How can a binder hold a surface where greasy aromatic rings sit among strongly charged side chains? Rings call for shape and bulk, arginines repel positive charge, and acids call for a polar or positive partner. The target, a DUF192 domain-containing protein from an Omnitrophica bacterium, poses all of these demands at one site. The binder is a nanobody, a single antibody domain that reaches its target through three loops, CDR1 to CDR3. The structures here, and the verdicts on binding, are computed predictions, not measurements.

Target sequence: MVIFYVLQRPQQPVQVCSASPANGGANVCVNVEVVSSKKDTQRGLQGRKGLGHNRGILFVFDRDDRYRFWMKDMKFPIDIIWLDRQDRIVAINENVPPCPADPCPVYIPPANARYVLEVSAGFSRAHDLKPGGRVIVKGIRWTKLQT

Starting nanobody: QVQLVESGGGLVQAGGSLRLSCAASGRTSSIFEMGWFRQAQGKEREFVATILLSGGRTYYTNSVKGRFTISRDDATNTVYLQMNSLKPEDTAIYYCAALEPSDSRVYSFLDDTKYWGQGTQVTVSS

Folding the sequences together gives this model.
Amino acid sequence: MVIFYVLQRPQQPVQVCSASPANGGANVCVNVEVVSSKKDTQRGLQGRKGLGHNRGILFVFDRDDRYRFWMKDMKFPIDIIWLDRQDRIVAINENVPPCPADPCPVYIPPANARYVLEVSAGFSRAHDLKPGGRVIVKGIRWTKLQT
Amino acid sequence: QVQLVESGGGLVQAGGSLRLSCAASGRTSSIFEMGWFRQAQGKEREFVATILLSGGRTYYTNSVKGRFTISRDDATNTVYLQMNSLKPEDTAIYYCAALEPSDSRVYSFLDDTKYWGQGTQVTVSS
């Protein structure tokens, strides 16, 4: 018997929220587009002018690894935030610039991640996100499959 | 299209050093990251070190930091792993690996490595 876990299509918006509000106020949340397949990670971001206010992209992986990211063909800067499977921040690359031509820099976390959150550049500093901190991921559901 | 040939493995006493080499040949202009994995008897293949061809930044697994150094000779497309202060737990087959660009914004070194060498045995005796 082999058990697999697959990401279910969300029935409501997926959000990532801060656990430590910057000014002692309420948690800050972003609505995220979830990316979980290699096809969706291809050049689908090419040509975008930005992410918009309080929006981001959440990459969801099916195993822990040190996922490499690059900015080839991106048009705007972002913050890249690596998260482990307990929703702890492993690393942040702030204000990562687009790469218009090869060779492009590659960004690698210092430890394994399960998710990667991309938000507009400056978001991490504005909300005091730091390695070792936590976020709250809402709306992600995994379906257990047996074969 | 790309061939990787490792050399420099062997038997060494604990505390000793070895230098592994990996020569890349063929259509190497498409490679943007090279590195080393190792596999001990009965264990999964594990990441050891990588070097990015753009900028030359290096990354290491924690158990080898400060003891191993990865480097590259751009003129010969050869990557080296200098292994110092070797321990019996470093005993493994060491594999050279190379990634070429994908059309994806994200990749995993293990899942997306396209080229592997045949491996070179490193044995560290106590």

Residues are numbered sequentially along each chain. The target's site includes the aromatics Phe59, Phe61, Tyr67, Phe69 and Trp70, the arginines Arg63, Arg66 and Arg68, and the acids Asp65 and Glu118. The nanobody meets it mostly with CDR3, helped by CDR2. Each mutant below is compared with the baseline, the best design so far; at first, that is the starting nanobody.

### Trial 1: S54A + F109K

Q: In the baseline, the binder's Ser54 (CDR2) packs against the target's Pro103, and its Phe109 (CDR3) lies against the target's Arg68. What happens when they become alanine and lysine?

A: The predicted effect is strongly negative, and the baseline stays. The mutant's placement is too uncertain for its new contacts to be read. Lysine probably suits this spot badly, since it brings positive charge towards Arg68, but the two substitutions are not separated here.

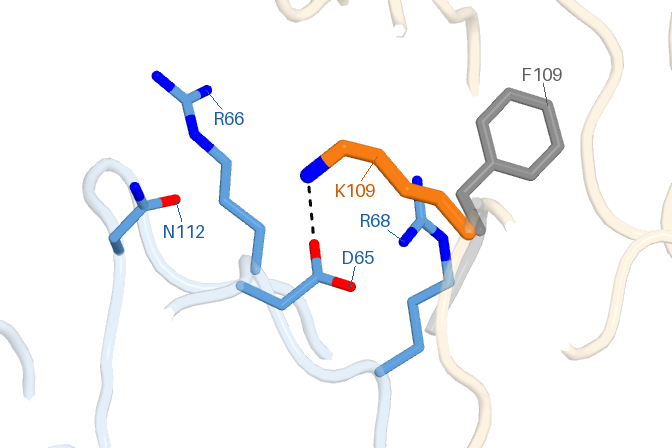
Close-up of F109K, with the old side chain in gray, the new one in orange, and the target's Asp65, Arg66, Arg68 and Asn112 in blue. In every panel, a dashed line is a polar contact in that particular model; the text follows the consensus of the predictions, so the two can differ.

### Trial 2: S108I + D111E

Q: Both residues are in CDR3. The binder's Ser108 hydrogen bonds to the target's Arg63 and Asp65 and packs on Tyr67; its Asp111 forms a salt bridge with Arg63, though close to the like-charged Asp65. How do isoleucine and glutamate fare?

A: This mutant underperforms the baseline in silico, so the baseline is kept. Ile108 still packs on Tyr67 but loses both hydrogen bonds, as a nonpolar side chain must. Glu111 makes no lasting contact, despite keeping its charge. A new backbone hydrogen bond from the binder's Asp103 to the target's Gln46 does not make up the difference. The pair shares the blame.

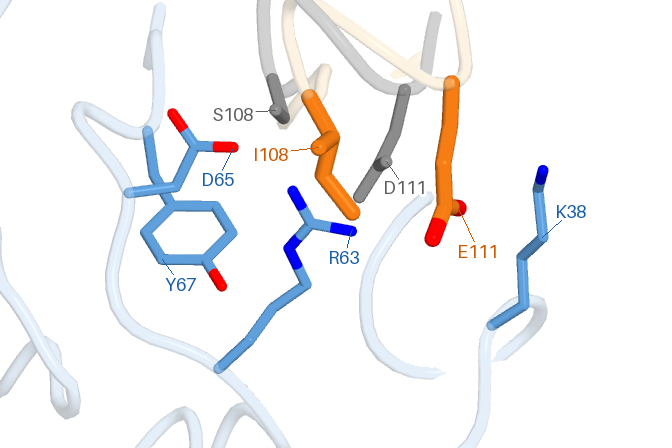
Close-up of S108I and D111E, with the target's Lys38, Arg63, Asp65 and Tyr67.

### Trial 3: R105Q

Q: The binder's Arg105, in CDR3, forms a salt bridge with the target's Glu118, packs on Met74, and hydrogen bonds to Trp70's backbone through both its side chain and its own backbone. Can an uncharged glutamine stand in?

A: Predicted affinity is essentially unchanged, and the baseline stays. Gln105 replaces the salt bridge with a hydrogen bond to Glu118, keeps the backbone pairing with Trp70 and adds one with Gln42. Its side chain also bonds to Leu45's backbone and packs on Gln46 and Phe69. Glutamine's polarity plausibly offsets the lost charge.

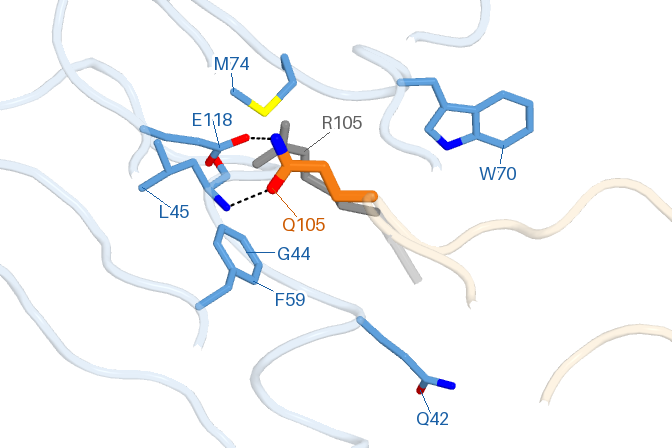
Close-up of R105Q, with the target's Gln42, Gly44, Leu45, Phe59, Trp70, Met74 and Glu118.

### Trial 4: Y107P

Q: In the middle of CDR3, the binder's Tyr107 pairs backbone to backbone with the target's Arg68 and packs on Arg68 and Val106. What does proline do there?

A: It is predicted to destabilize the complex severely, and the baseline stays. No reliable placement emerges, so the replacement contacts are unknown. A likely reason is that proline has no aromatic ring and a backbone poorly suited to hydrogen-bonded pairing.

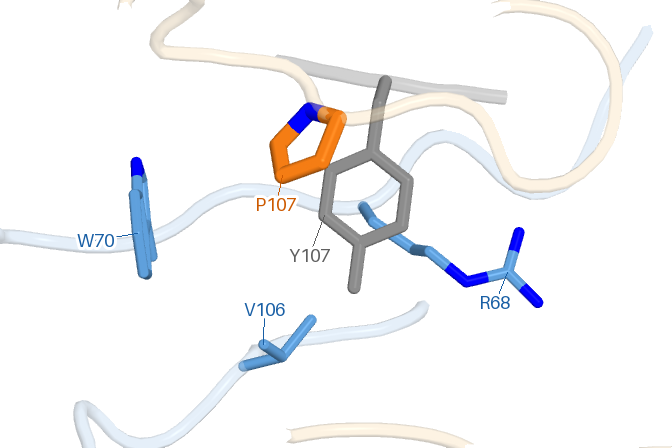
Close-up of Y107P, with the target's Arg68, Trp70 and Val106.

### Trial 5: Y59N

Q: The binder's Tyr59, in CDR2, packs on the target's Ile108. Does exchanging it for the smaller, polar asparagine matter?

A: The predicted effect is neutral, and the baseline is unchanged. Asn59 only grazes Arg66 and Ile108, so the tyrosine's packing is visibly reduced at almost no predicted cost. This contact probably contributes little to the modelled interface.

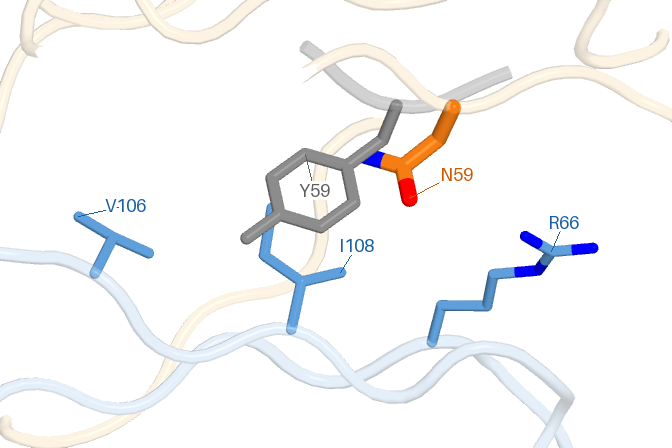
Close-up of Y59N, with the target's Arg66, Val106 and Ile108.

### Trial 6: T50K

Q: The binder's Thr50, in CDR2, lightly touches the target's Arg68. What follows from putting a lysine there?

A: The substitution is expected to reduce affinity sharply, and the baseline stays. The model cannot settle on a placement for this mutant. Charge offers a plausible explanation: lysine and Arg68 are both positive and should repel.

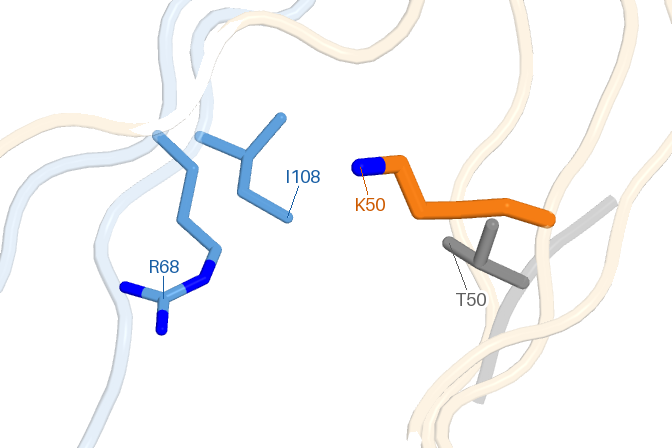
Close-up of T50K, with the target's Arg68 and Ile108.

### Trial 7: S108A

Q: Alanine is close to serine in size but lacks its hydroxyl. What does the binder lose or gain when Ser108 is trimmed this way?

A: The mutant is predicted to bind less well than the baseline, which is retained. Ala108 still packs on the target's Tyr67, but the hydrogen bonds to Arg63 and Asp65 are gone. Asp103 of the binder again gains its backbone bond to Gln46, without rescuing the result. As this is a single substitution, it suggests that polarity at position 108 matters.

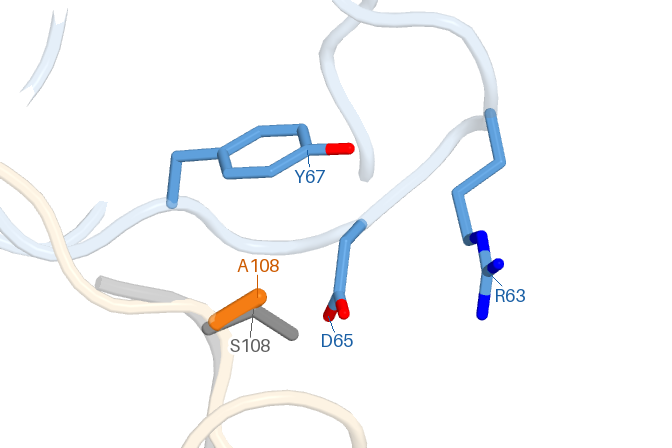
Close-up of S108A, with the target's Arg63, Asp65 and Tyr67.

### Trial 8: Y59S + R105T

Q: Here the binder's Tyr59 becomes serine while Arg105 becomes threonine, which is short and uncharged but still polar. Where does that leave the complex?

A: It performs about as well as the baseline in silico, so nothing is carried forward. Ser59 barely meets Arg66 and Ile108. Thr105 loses the salt bridge to Glu118 and the packing on Met74, yet keeps both kinds of hydrogen bond to Trp70's backbone, pairs with Gln42's backbone, and packs on Gln46 and Phe59. Elsewhere, the binder's Thr50 bonds to Arg68 and Asp103's backbone to Gln46. These gains may balance the losses.

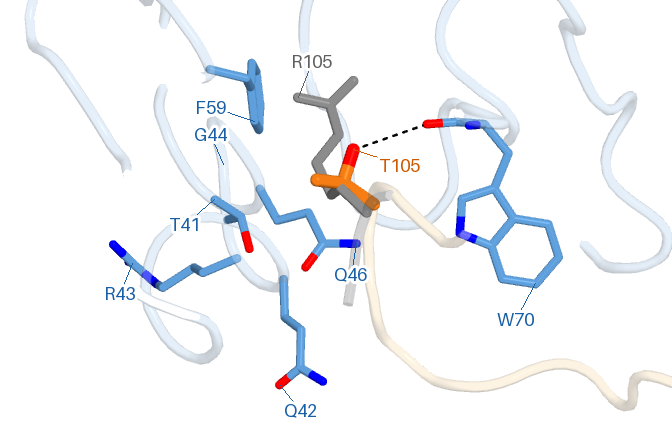
Close-up of R105T, with the target's Thr41, Gln42, Arg43, Gly44, Gln46, Phe59 and Trp70.

### Trial 9: S54G + Y107H

Q: Glycine removes the side chain that packs on the target's Pro103, and histidine puts a smaller ring in place of Tyr107. Does the interface notice?

A: Hardly: predicted affinity stays level, and so does the baseline. Gly54 makes no steady contact. His107 keeps the backbone pairing with Arg68 but packs on Trp70 instead of Arg68 and Val106. The binder's Asp103, Arg105 and Leu110 pick up contacts with Gln46, Gln42 and Arg63 respectively. Unlike proline, histidine preserves the pairing, which may be why it is tolerated.

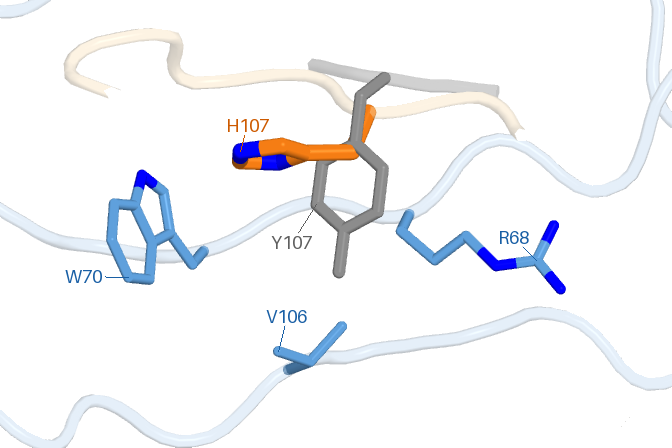
Close-up of Y107H, with the target's Arg68, Trp70 and Val106.

### Trial 10: S108T

Q: Threonine keeps serine's hydroxyl and adds a methyl group. How does it serve at position 108?

A: No clear change is predicted, and the baseline stands. Thr108 keeps the hydrogen bond to the target's Arg63 and packs on Asp65 and Tyr67, though its bond to Asp65 is lost. The binder's Asp111 also no longer sits close to Asp65. Retaining a polar group probably spares this mutant the losses seen with alanine.

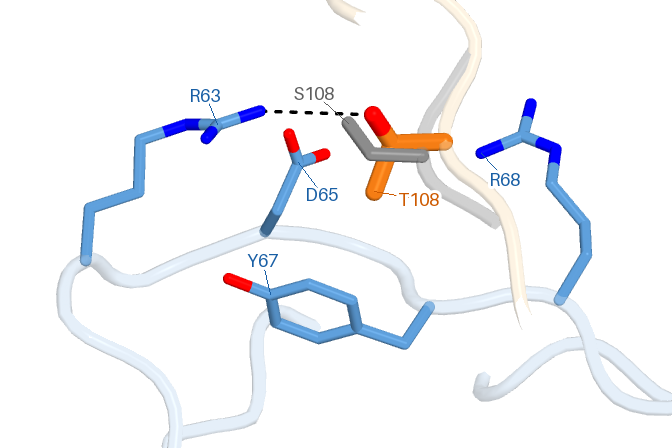
Close-up of S108T, with the target's Arg63, Asp65, Tyr67 and Arg68.

### Trial 11: V106Y

Q: The binder's Val106, in CDR3, packs on the target's Thr41, Phe61, Tyr67 and Phe69. What does a large aromatic side chain do in this setting?

A: The mutant outperforms the baseline in silico and becomes the new baseline. Tyr106 stays against Phe61, Tyr67 and Phe69, gives up Thr41, and reaches Phe59 and Lys38, with a backbone hydrogen bond to Lys38 as well. The likely benefit is a broad ring among other rings.

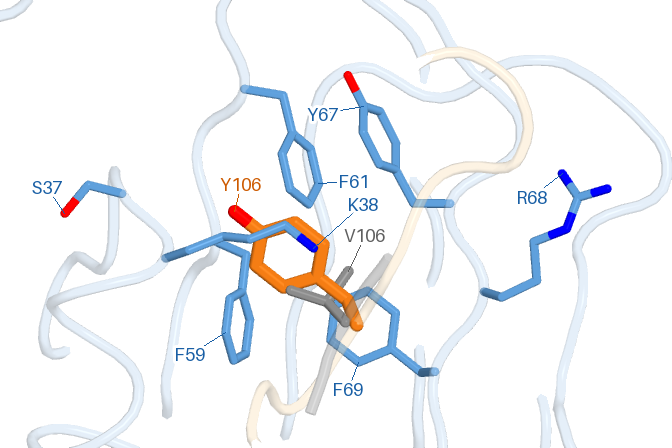
Close-up of V106Y, with the target's Ser37, Lys38, Phe59, Phe61, Tyr67, Arg68 and Phe69.

### Trial 12: L52P + R105F

Q: In the new baseline, the binder's Leu52 (CDR2) packs on the target's Ile108, and Arg105 still bridges to Glu118. What do proline and phenylalanine bring?

A: Together they are predicted to weaken the complex, so the baseline stays. Pro52 scarcely touches Ile108. Phe105 packs on Leu45 and Met74 and keeps the backbone pairing with Trp70, but its nonpolar side chain cannot replace the salt bridge or the side-chain hydrogen bond. Tyr106 also loses its bond to Lys38, while Tyr59 gains packing on Pro110. Neither substitution can be blamed alone.

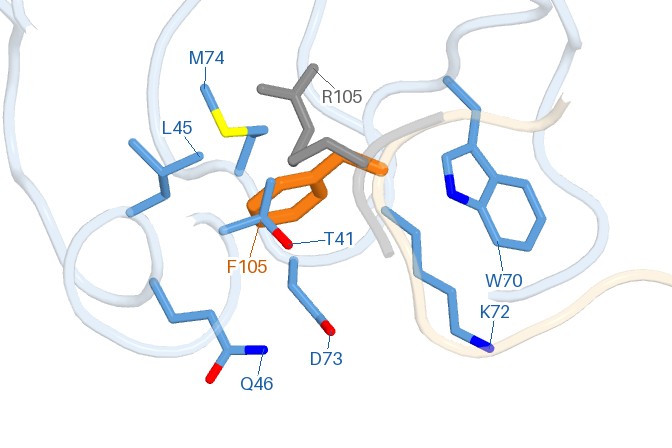
Close-up of R105F, with the target's Thr41, Leu45, Gln46, Trp70, Lys72, Asp73 and Met74.

### Trial 13: P101Y + F109L

Q: Two CDR3 residues change: Pro101, which packs on the target's Trp70, and Phe109, which now only skims Arg68. What do tyrosine and leucine do?

A: The pair is expected to enhance affinity, and it forms the next baseline. Tyr101 packs on Asp102, and Leu109 packs on Arg68. The binder's Leu52 gains Val106, and Asp103 gains the backbone bond to Gln46 but sits near the like-charged Asp73. Tyr106 loses its contacts with Lys38 and Phe59. Contacts are both won and lost, so they do not fully explain the result, nor show which substitution helps.

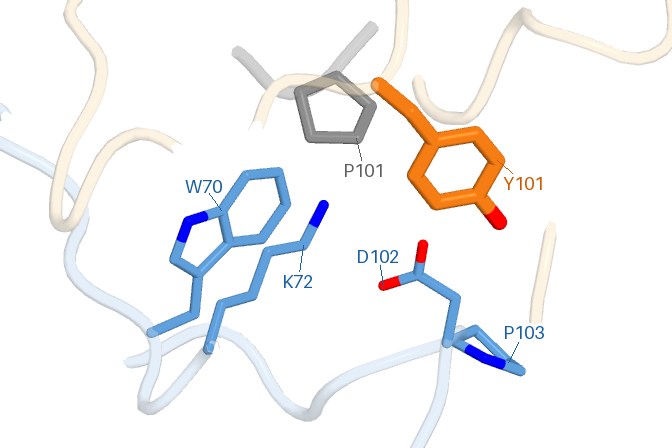
Close-up of P101Y, with the target's Trp70, Lys72, Asp102 and Pro103.

### Trial 14: R105I

Q: In this baseline, Arg105 also pairs with Gln42's backbone and packs on Gln42, Gln46 and Met74. Can isoleucine hold the position?

A: It is predicted to destabilize the complex by a wide margin, and the baseline is kept. Ile105 packs on Gln46 and Phe59 and retains the pairing with Trp70, but loses the pairing with Gln42, the side-chain hydrogen bond and the salt bridge to Glu118. Tyr106 exchanges Tyr67 for Phe59. A nonpolar side chain probably leaves Glu118 without a suitable partner.

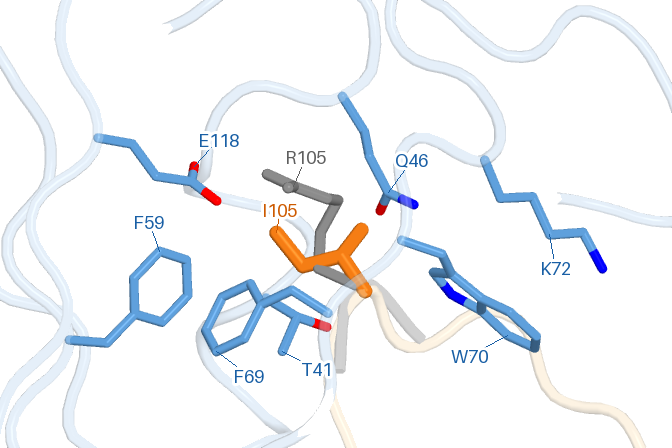
Close-up of R105I, with the target's Thr41, Gln46, Phe59, Phe69, Trp70, Lys72 and Glu118.

### Trial 15: S108Q

Q: Glutamine is polar like serine but longer. How does it perform beside the target's Asp65 and Tyr67?

A: The predicted effect is positive, and this mutant becomes the baseline. Gln108 keeps the hydrogen bond to Asp65 and packs on both Asp65 and Tyr67, though the bond to Arg63 is lost. Arg105 gains packing on Phe69, while the binder's Asp112 loses its salt bridge with Lys38. Extra length combined with polarity is the probable advantage.

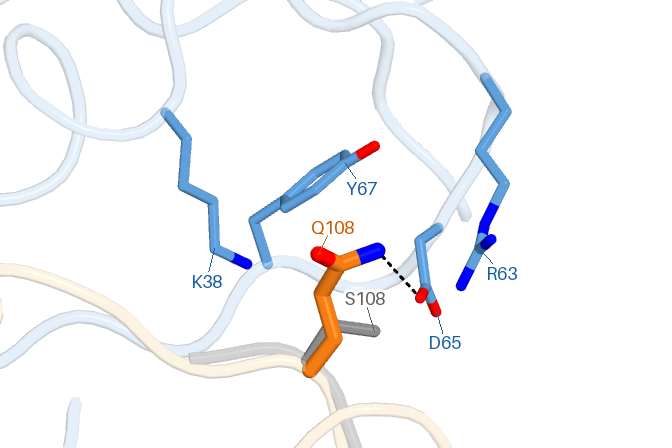
Close-up of S108Q, with the target's Lys38, Arg63, Asp65 and Tyr67.

### Trial 16: R105I + Y106F

Q: Tyr106 now hydrogen bonds to the target's Thr41 and packs on Thr41, Gln42, Phe61, Tyr67 and Phe69. What if it becomes phenylalanine while Arg105 becomes isoleucine?

A: This mutant falls far below the baseline in predicted affinity, and the baseline remains. Its placement is unclear, so no new contacts can be trusted. Losing Arg105's charge is a likely contributor, given how R105I fares alone; the share due to Y106F stays unknown.

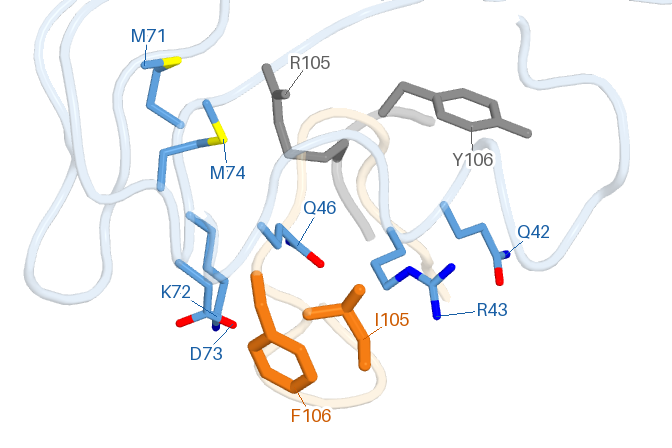
Close-up of R105I and Y106F, laid onto the earlier design's pose, with the target's Gln42, Arg43, Gln46, Met71, Lys72, Asp73 and Met74.

### The final design

The best design overall is the mutant from S108Q, which also carries V106Y, P101Y and F109L. It is predicted to bind far better than the starting nanobody.

Final nanobody: QVQLVESGGGLVQAGGSLRLSCAASGRTSSIFEMGWFRQAQGKEREFVATILLSGGRTYYTNSVKGRFTISRDDATNTVYLQMNSLKPEDTAIYYCAALEYSDSRYYQLLDDTKYWGQGTQVTVSS

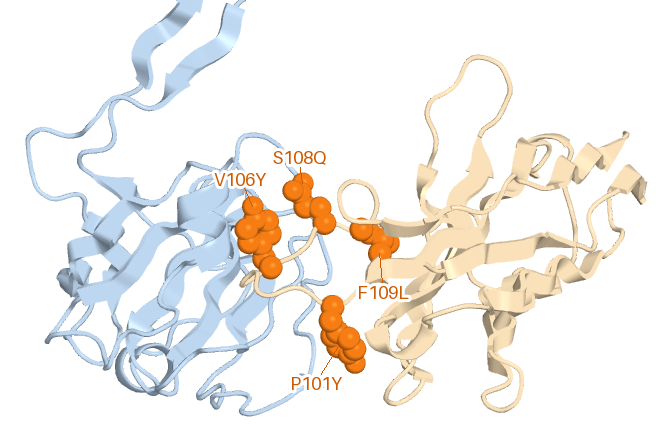
The whole final complex, with the target in pale blue, the binder in pale orange, and side chains that differ from the start as orange spheres.

### What this target wants

Q: Which binder positions carry the interface, and what does each need?

A: The predictions favor a CDR3 that pairs with the target's backbone and fits its side chains. Position 106 favors a large aromatic among Phe61, Tyr67 and Phe69. Position 108 favors a polar side chain, with glutamine ahead of serine and threonine, and alanine behind. Position 105 favors arginine near Glu118; glutamine and, in a pair, threonine are tolerated, while isoleucine is costly. Position 107 needs to keep its backbone pairing with Arg68, so proline is best avoided. Tyr101 and Leu109 help as a pair, with their separate shares unknown. CDR2 is more forgiving at position 59, but lysine at position 50 is strongly disfavored, and added positive charge near Arg68 looks risky in general.